Side-chain replacements in an antibody Fv against a HicB family antitoxin

The site on this bacterial type II antitoxin of the HicB family poses a mixed chemical problem. Acidic side chains, which are costly to bury without a partner, surround aromatic and aliphatic groups on its strands and alanines on a neighboring helix. A binder must cover the nonpolar surface while satisfying the polar groups.

Target: MPRSTHFPVLIEQDKDGVYIVSCPMFQGCHSYGYTLEEAMENIREAIQACRDEMADISEASTKFIGLRDLELSL

Starting design: VH: EVQLVESGPGLVKPSETLSLTCTVSRFSISGVVWTWIRQPPGKGLEWIGGILNSEYTFYSSWAKSRVTISVDTSKNQFSLKLSSVTAADTAVYYCARTGSRDDPSRNWLVLWGQGTLVTVSS VL: DIQMTQSPSSLSASVGDRVTITCQSIKSIGKNLVGWYQQKPGKAPKLLIYEASSLQSGVPSRFSGSGSGTDFTLTISSLQPEDFATYYCAGLRKALYSTTFGQGTKVEIK

Here is the predicted structure of the unmutated complex.
């Protein structure tokens, strides 16, 4: 029976169209690409590397619950 | 043409912080990784880390606990701080940059500074 | 993660000789992630070959690269006096945007 684990990915795009991708489950887990496909391929590998490093030291103590878009006024 | 110039003290005492700055002559910081590499005397090249878009840092495994890379966009500079130095940190330090978006070699270090020697000595 | 071992550590050759330098990674590495740098004494490194076999702009055609899997090769087809330098292979881990260099091969002209 295969097991899978889900990792949230934040996708941002800078002013020049570069895709910036991050996984908030790990500190410093980010990458980029000039296409979304490239960026997603890169963040997948970065998550795997962060996961391997965490397994050697410790596991994360928090759970990802979600993202919310809050509007605030001045 | 983009040019990179390293600057900082050539001599640092053991246990102190090595601090270097790379000044970039003509600039867009987007879509490239601004990088630090070092080379101990008579030895090979060692990648330290880099920064994308003034915010996203990448560090070698040995550097994560000791190195901070940051950007000052108002001065067109990015910096290296390496804490708790020992004699093993004596090296020529290079700043470098990945290629531009349109170059086929864009993921490779294509622009390098001239390097600056930092000696860690009492 | 990536470890690159070069061979030989140094060599001497005459102008006109064919020179071959090898680089071996412990684990298989995609050829799009392997490159070669040249460093002349007192100078910063210069990219020669990217993605195992692609020639960087401005690099003479006597330089070529090949290989796949764990074994990669830089070849200088006819050594010139200006090729006296140290050569480094490099493995790129694009996702972490890190570079691992081989230990270098010093090429001396006889």
């Amino acid at each position: 029976m295969p097991r899978s684990t889900h990792f949230p990915v934040l996708i941002e795009q800078d002013k020049d169209g570069v895709y910036i991708v991050s996984c908030p489950m790990f500190q410093g887990c980010h990458s980029y690409g000039y296409t979304l496909e490239e960026a997603m391929e890169n963040i997948r590998e970065a998550i795997q590397a962060c996961r391997d490093e965490m397994a050697d030291i410790s596991e994360a103590s928090t759970k990802f619950i979600g993202l919310r878009d809050l509007e605030l006024s001045l | 043409e983009v040019q990179l110039v390293e600057s900082g003290p050539g001599l640092v005492k053991p246990s102190e912080t090595l601090s270097l700055t790379c000044t970039v002559s003509r600039f867009s910081i987007s879509g490239v990784v601004w990088t630090w590499i070092r080379q101990p005397p008579g030895k090979g090249l060692e990648w330290i880390g880099g920064i994308l878009n003034s915010e996203y840092t990448f560090y070698s495994s040995w550097a994560k606990s000791r190195v901070t890379i940051s950007v000052d966009t108002s001065k067109n500079q990015f910096s290296l701080k390496l804490s708790s130095v020992t004699a093993a940190d004596t090296a020529v330090y290079y700043c470098a940059r990945t290629g531009s978006r349109d170059d086929p070699s864009r993921n490779w270090l294509v622009l390098w500074g001239q390097g600056t020697l930092v000696t860690v000595s009492s | 993660d990536i470890q690159m071992t070069q061979s030989p550590s140094s060599l001497s050759a005459s102008v006109g000789d064919r020179v071959t330098i090898t680089c071996q990674s412990i684990k298989s590495i995609g050829k799009n992630l392997v490159g070669w740098y040249q460093q002349k004494p007192g100078k910063a490194p210069k990219l020669l070959i990217y993605e195992a076999s692609s020639l960087q702009s401005g690099v003479p055609s006597r330089f070529s690269g090949s290989g796949s899997g764990t074994d990669f090769t830089l070849t200088i087809s006819s050594l010139q006096p200006e090729d006296f330098a140290t050569y480094y292979c490099a493995g790129l881990r694009k996702a972490l945007y890190s570079t691992t260099f081989g230990q270098g091969t010093k090429v001396e002209i006889k």

All structures and effects described here are computed predictions, and binding has not been measured. Numbering is sequential along each chain. Binder residues are labeled VH or VL, and unlabeled residues belong to the target.

Round 1. VH glycine 31 in CDR-H1, whose backbone hydrogen-bonds to Tyr34, is changed to tryptophan. Predicted binding is weaker than for the starting design. The complex cannot be modeled reliably, possibly because the loop lacks room for an indole or needs the flexibility of glycine.

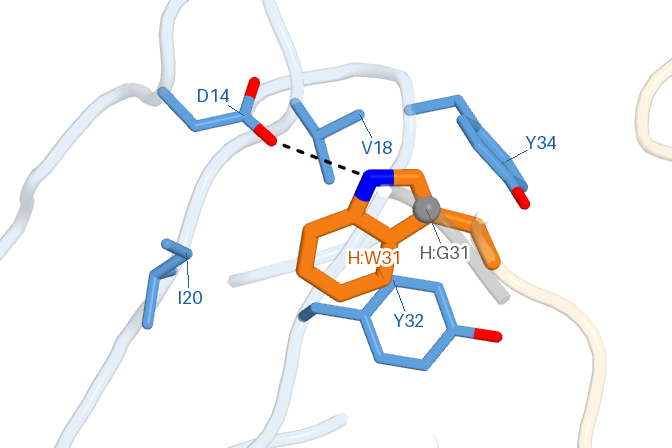
VH glycine 31 to tryptophan near Asp14, Tyr32 and Tyr34, with the old side chain gray, the new one orange and target residues blue. Dashes in these pictures mark polar contacts in a single prediction; the text goes by what most predictions agree on, which may be fewer bonds.

Round 2. VH leucine 52 in CDR-H2, which rests against Tyr32, becomes isoleucine. The replacement is predicted to be neutral and is not kept. Isoleucine meets the same ring, suggesting that either aliphatic shape serves.

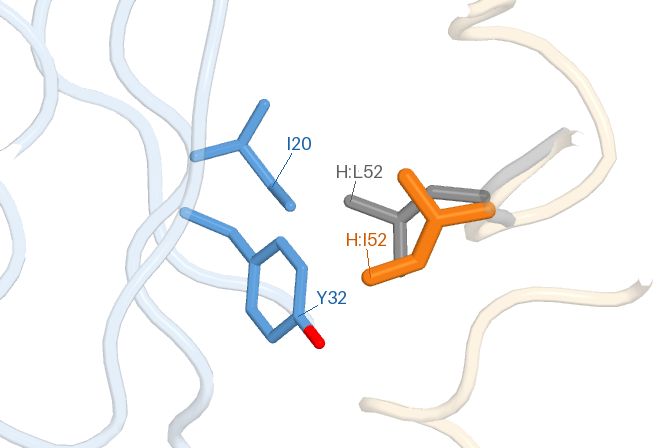
VH leucine 52 to isoleucine, with Ile20 and Tyr32.

Round 3. VH leucine 52 to histidine is paired with VH tyrosine 56 to glycine. The leucine contacts Tyr32, while the tyrosine hydrogen-bonds to Glu12 and lies against Ile20 and His30. The pair is computed to be unfavorable, and the binding mode becomes uncertain. Lost ring contacts or added polarity beside Tyr32 could each be responsible.

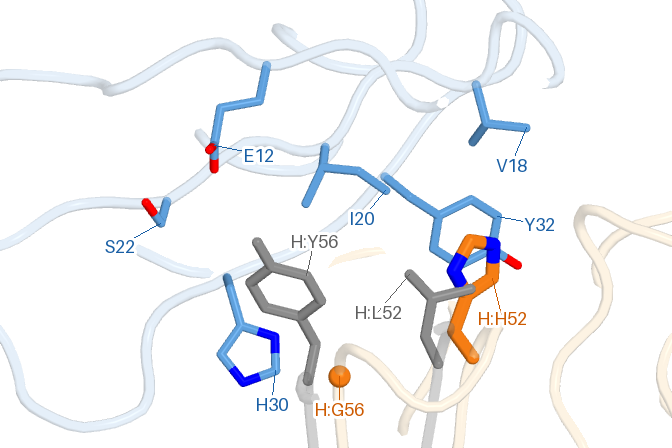
VH leucine 52 to histidine and VH tyrosine 56 to glycine, with Glu12, Ile20, His30 and Tyr32.

Round 4. VH tyrosine 56 to arginine accompanies VH arginine 101 to lysine. The tyrosine spans Glu12, Ile20 and His30; the arginine, in CDR-H3, lies on Tyr34 and hydrogen-bonds to the backbone of Asp16 and Tyr34. Predicted binding is much weaker, with no dependable arrangement of the chains. The individual effects are unresolved, but positive charge alone seems insufficient on this acidic surface.

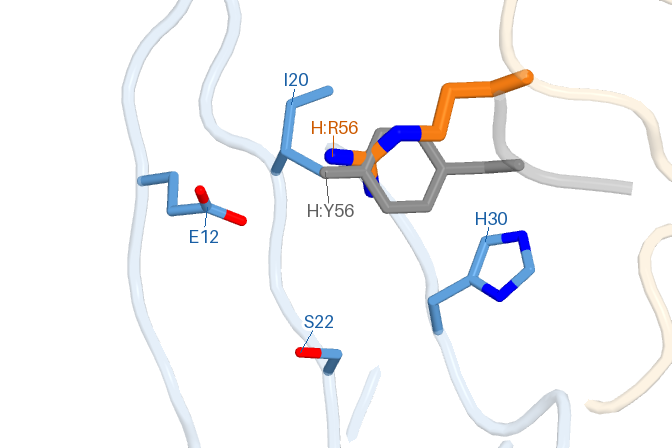
VH tyrosine 56 to arginine, with Glu12, Ile20 and His30.

Round 5. VH arginine 106 in CDR-H3, which contacts Tyr34 and forms a salt bridge with Glu38, becomes leucine. The variant is level by the score and is set aside. Leucine keeps the Tyr34 contact, and VL Tyr97 gains one with Ser31. The lost salt bridge appears dispensable.

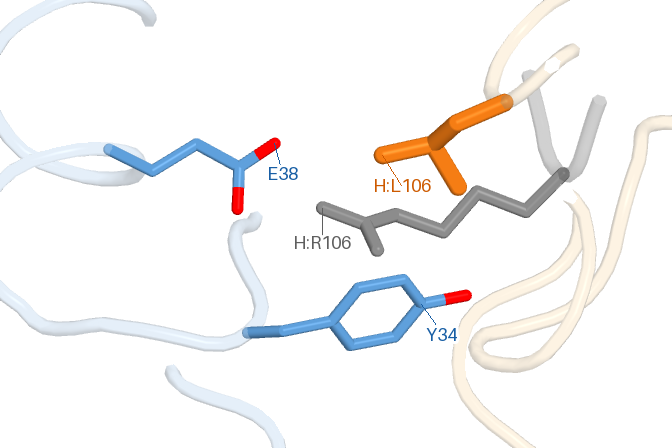
VH arginine 106 to leucine, with Tyr34 and Glu38.

Round 6. VH phenylalanine 58 in CDR-H2, which covers His30 and Ser31, is changed to tryptophan. This is computed to be favorable and gives the best design so far. Tryptophan stays against His30 and hydrogen-bonds to its backbone, while VL Tyr97 picks up Ser31. The gain probably comes from the indole NH, a donor that phenylalanine lacks.

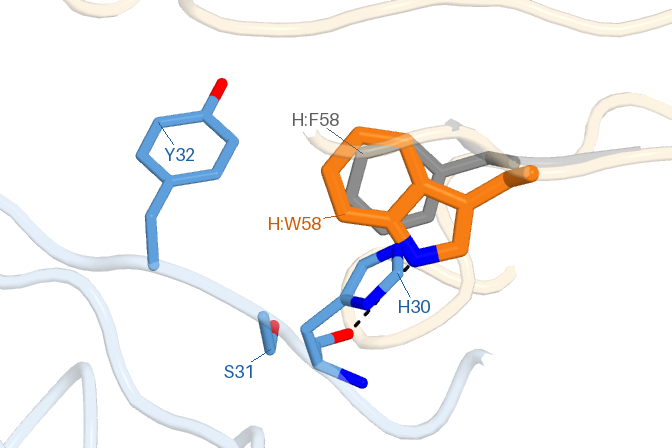
VH phenylalanine 58 to tryptophan, with His30, Ser31 and Tyr32.

Round 7. VH serine 30 to asparagine is combined with VL alanine 95 to arginine. The serine, in CDR-H1, hydrogen-bonds to Asp14 and Asp16; the alanine, in CDR-L3, touches Asn42 and Glu45 and bonds through its backbone to Ser31. The combination is predicted to be strongly deleterious and yields no reliable structure. Crowding against the helix or disturbed bonding to the aspartates could explain this.

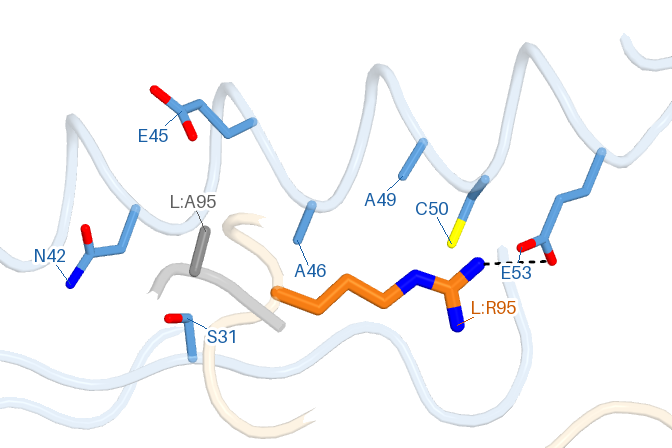
VL alanine 95 to arginine, with Ser31, Asn42, Glu45 and Ala46.

Round 8. VH glycine 31 to arginine is made with VL alanine 95 to threonine. The old residues form backbone hydrogen bonds to Tyr34 and Ser31, respectively. The variant is far inferior by the score, and its placement is uncertain. Both replacements add bulk where the main chain approaches the target, a plausible cause.

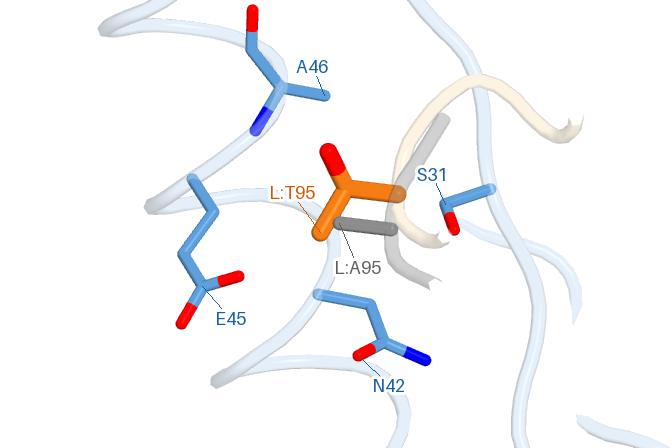
VL alanine 95 to threonine, with Ser31, Asn42, Glu45 and Ala46.

Round 9. VL alanine 95 to threonine is now made alone, at the position contacting Ser31, Asn42 and Glu45. Predicted binding is weaker. Threonine touches only Ala46, the Ser31 bond disappears, and VL Leu96 leaves Ala49, so the larger side chain seems to displace the loop. The steeper loss in round 8 suggests that VH Arg31 adds its own penalty.

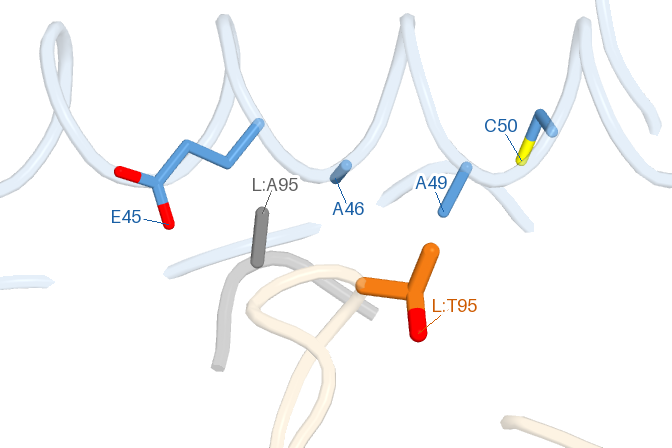
VL alanine 95 to threonine near Glu45, Ala46 and Ala49, with the old binder superposed on the new pose.

Round 10. VL leucine 96 in CDR-L3, which sits on Ala46 and Ala49, becomes tyrosine. The effect is predicted to be neutral, and leucine stays. The ring contacts only Ala49, and VL Ala95 loses its bond to Ser31. These losses carry no evident cost, which the contacts do not explain.

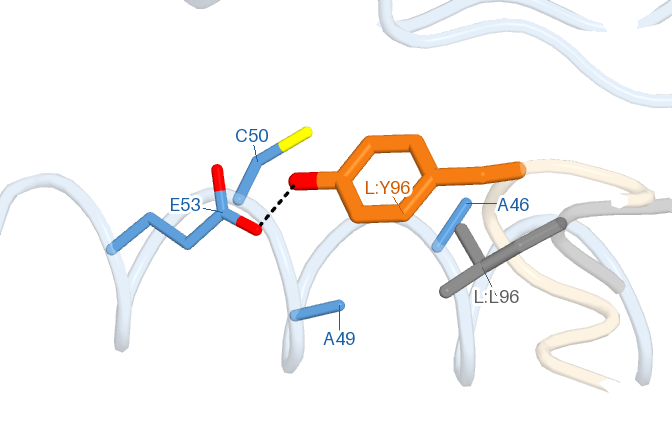
VL leucine 96 to tyrosine, with Ala46 and Ala49.

Round 11. VH glycine 31 to tyrosine is paired with VH arginine 101 to phenylalanine. The glycine backbone bonds to Tyr34; the arginine lies on Tyr34 and bonds to the Asp16 backbone. The pair is computed to be highly unfavorable, with no trustworthy pose. Phenylalanine has no side-chain donor and tyrosine may crowd CDR-H1, but their shares cannot be separated.

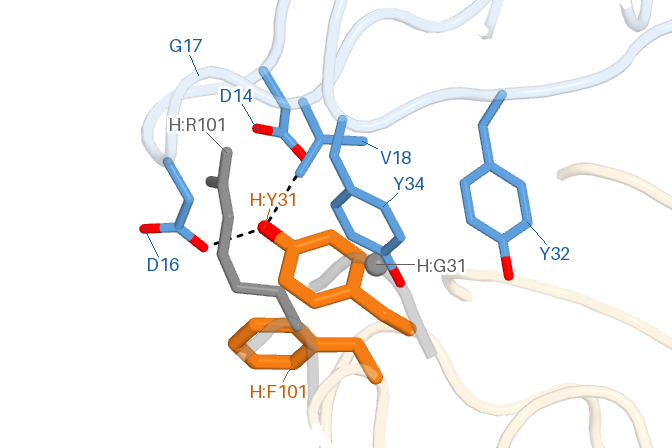
VH glycine 31 to tyrosine and VH arginine 101 to phenylalanine, with Asp14, Asp16, Tyr32 and Tyr34.

Round 12. VL arginine 93 in CDR-L3 is changed to leucine. It initially paired with Glu45 but only grazes Ala49 in the best design so far. Predicted binding is essentially unchanged, and arginine is retained. Leucine makes no persistent contact, consistent with a peripheral position.

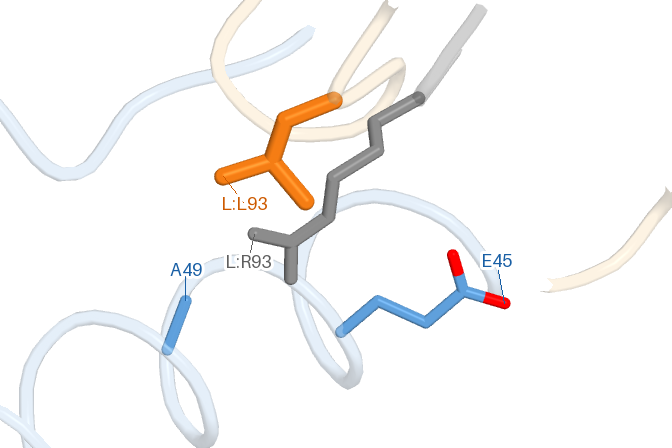
VL arginine 93 to leucine, with Glu45 and Ala49.

Round 13. VH asparagine 107 in CDR-H3, which has no stable target contact, becomes aspartate. The replacement is predicted to be beneficial and is carried forward. Aspartate hydrogen-bonds to Tyr32 and Tyr34 and rests against the latter; a carboxylate probably accepts bonds from the tyrosine hydroxyls better than an amide does. VH Leu52 gains Ile20, VH Trp58 gains Tyr32, and VH Arg101 bonds to the Gly17 backbone. Meanwhile, VH Ser30 and VH Gly31 lose their bonds to Asp14 and Tyr34, respectively, and VH Val33 draws away from Tyr32.

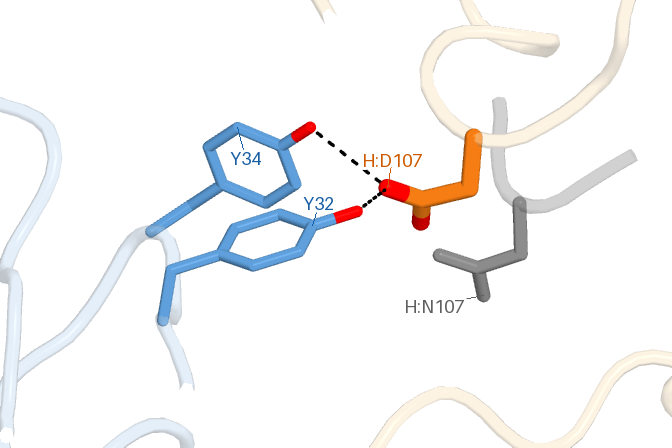
VH asparagine 107 to aspartate, with Tyr32 and Tyr34.

Round 14. VH tyrosine 56, still bonded to Glu12 and lying on Ile20 and His30, is changed to glutamine. The variant is markedly inferior by the score. Glutamine touches Ile20 and His30 but misses Glu12. CDR-H1 gains hydrogen bonds, while VH Leu52, VH Asn53 and VH Arg101 lose contacts with Ile20, Asp14 and Gly17, respectively. A rigid ring that positions a hydroxyl at Glu12 appears important, in keeping with rounds 3 and 4.

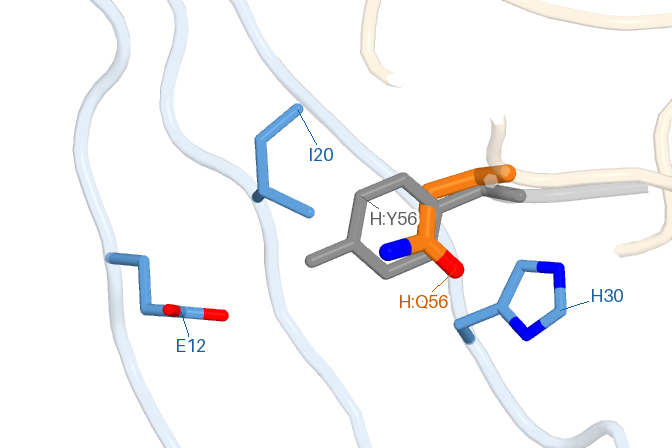
VH tyrosine 56 to glutamine, with Glu12, Ile20 and His30.

Round 15. VH valine 33 to isoleucine is combined with VL threonine 99 to leucine. The valine, in CDR-H1, now only brushes Tyr32, and the threonine, in CDR-L3, has no lasting target contact. Predicted binding is stronger, and both replacements are kept. Isoleucine packs against Tyr32, VL Leu99 stays clear of the target, and VH Arg106 loses a backbone bond to Tyr34. The added carbon on Tyr32 may account for the gain, but neither replacement is tested alone.

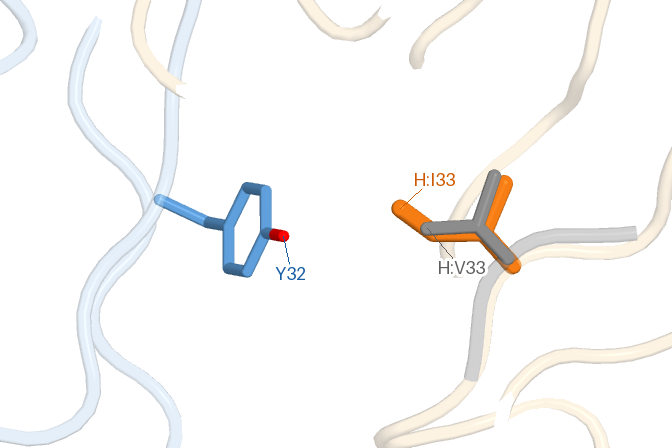
VH valine 33 to isoleucine, with Tyr32.

The best design overall comes from round 15 and carries VH Ile33, VH Trp58, VH Asp107 and VL Leu99. It is far superior to the start by the score, and its interface is predicted with confidence.

Final design: VH: EVQLVESGPGLVKPSETLSLTCTVSRFSISGVIWTWIRQPPGKGLEWIGGILNSEYTWYSSWAKSRVTISVDTSKNQFSLKLSSVTAADTAVYYCARTGSRDDPSRDWLVLWGQGTLVTVSS VL: DIQMTQSPSSLSASVGDRVTITCQSIKSIGKNLVGWYQQKPGKAPKLLIYEASSLQSGVPSRFSGSGSGTDFTLTISSLQPEDFATYYCAGLRKALYSLTFGQGTKVEIK

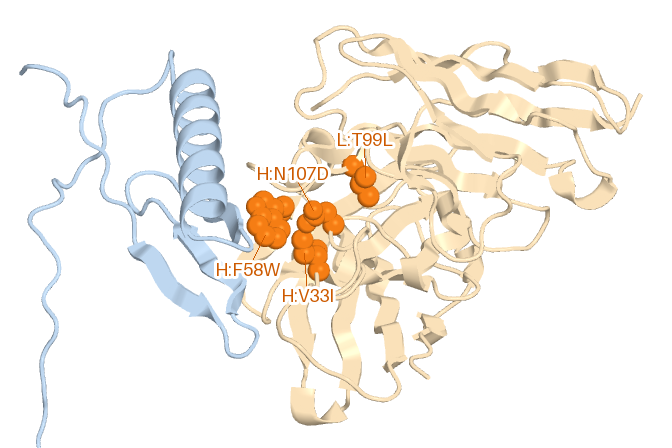
The final complex, with the target pale blue, the binder pale orange and side chains that differ from the start as orange spheres.

The predictions favor a binder that surrounds Tyr32 and the neighboring strand surface with nonpolar side chains and well-placed hydrogen bonds. This means tyrosine at VH 56 for Glu12, Ile20 and His30, tryptophan at VH 58 for the His30 backbone, and aspartate at VH 107 for Tyr32 and Tyr34. Aliphatic residues at VH 33 and VH 52 cover the Tyr32 ring. VH Arg101 and VH Ser30 supply donors to the loop around Asp16 and seem worth keeping, although they are replaced only in pairs. VH 106, VL 93 and VL 96 each tolerate the one alternative tried.

The predictions disfavor enlarging VH Gly31 or VL Ala95 and removing the phenol at VH 56. Despite the acidity of the site, no variant that introduces an arginine is favored, so fit and hydrogen-bond geometry appear to be better guides than net charge.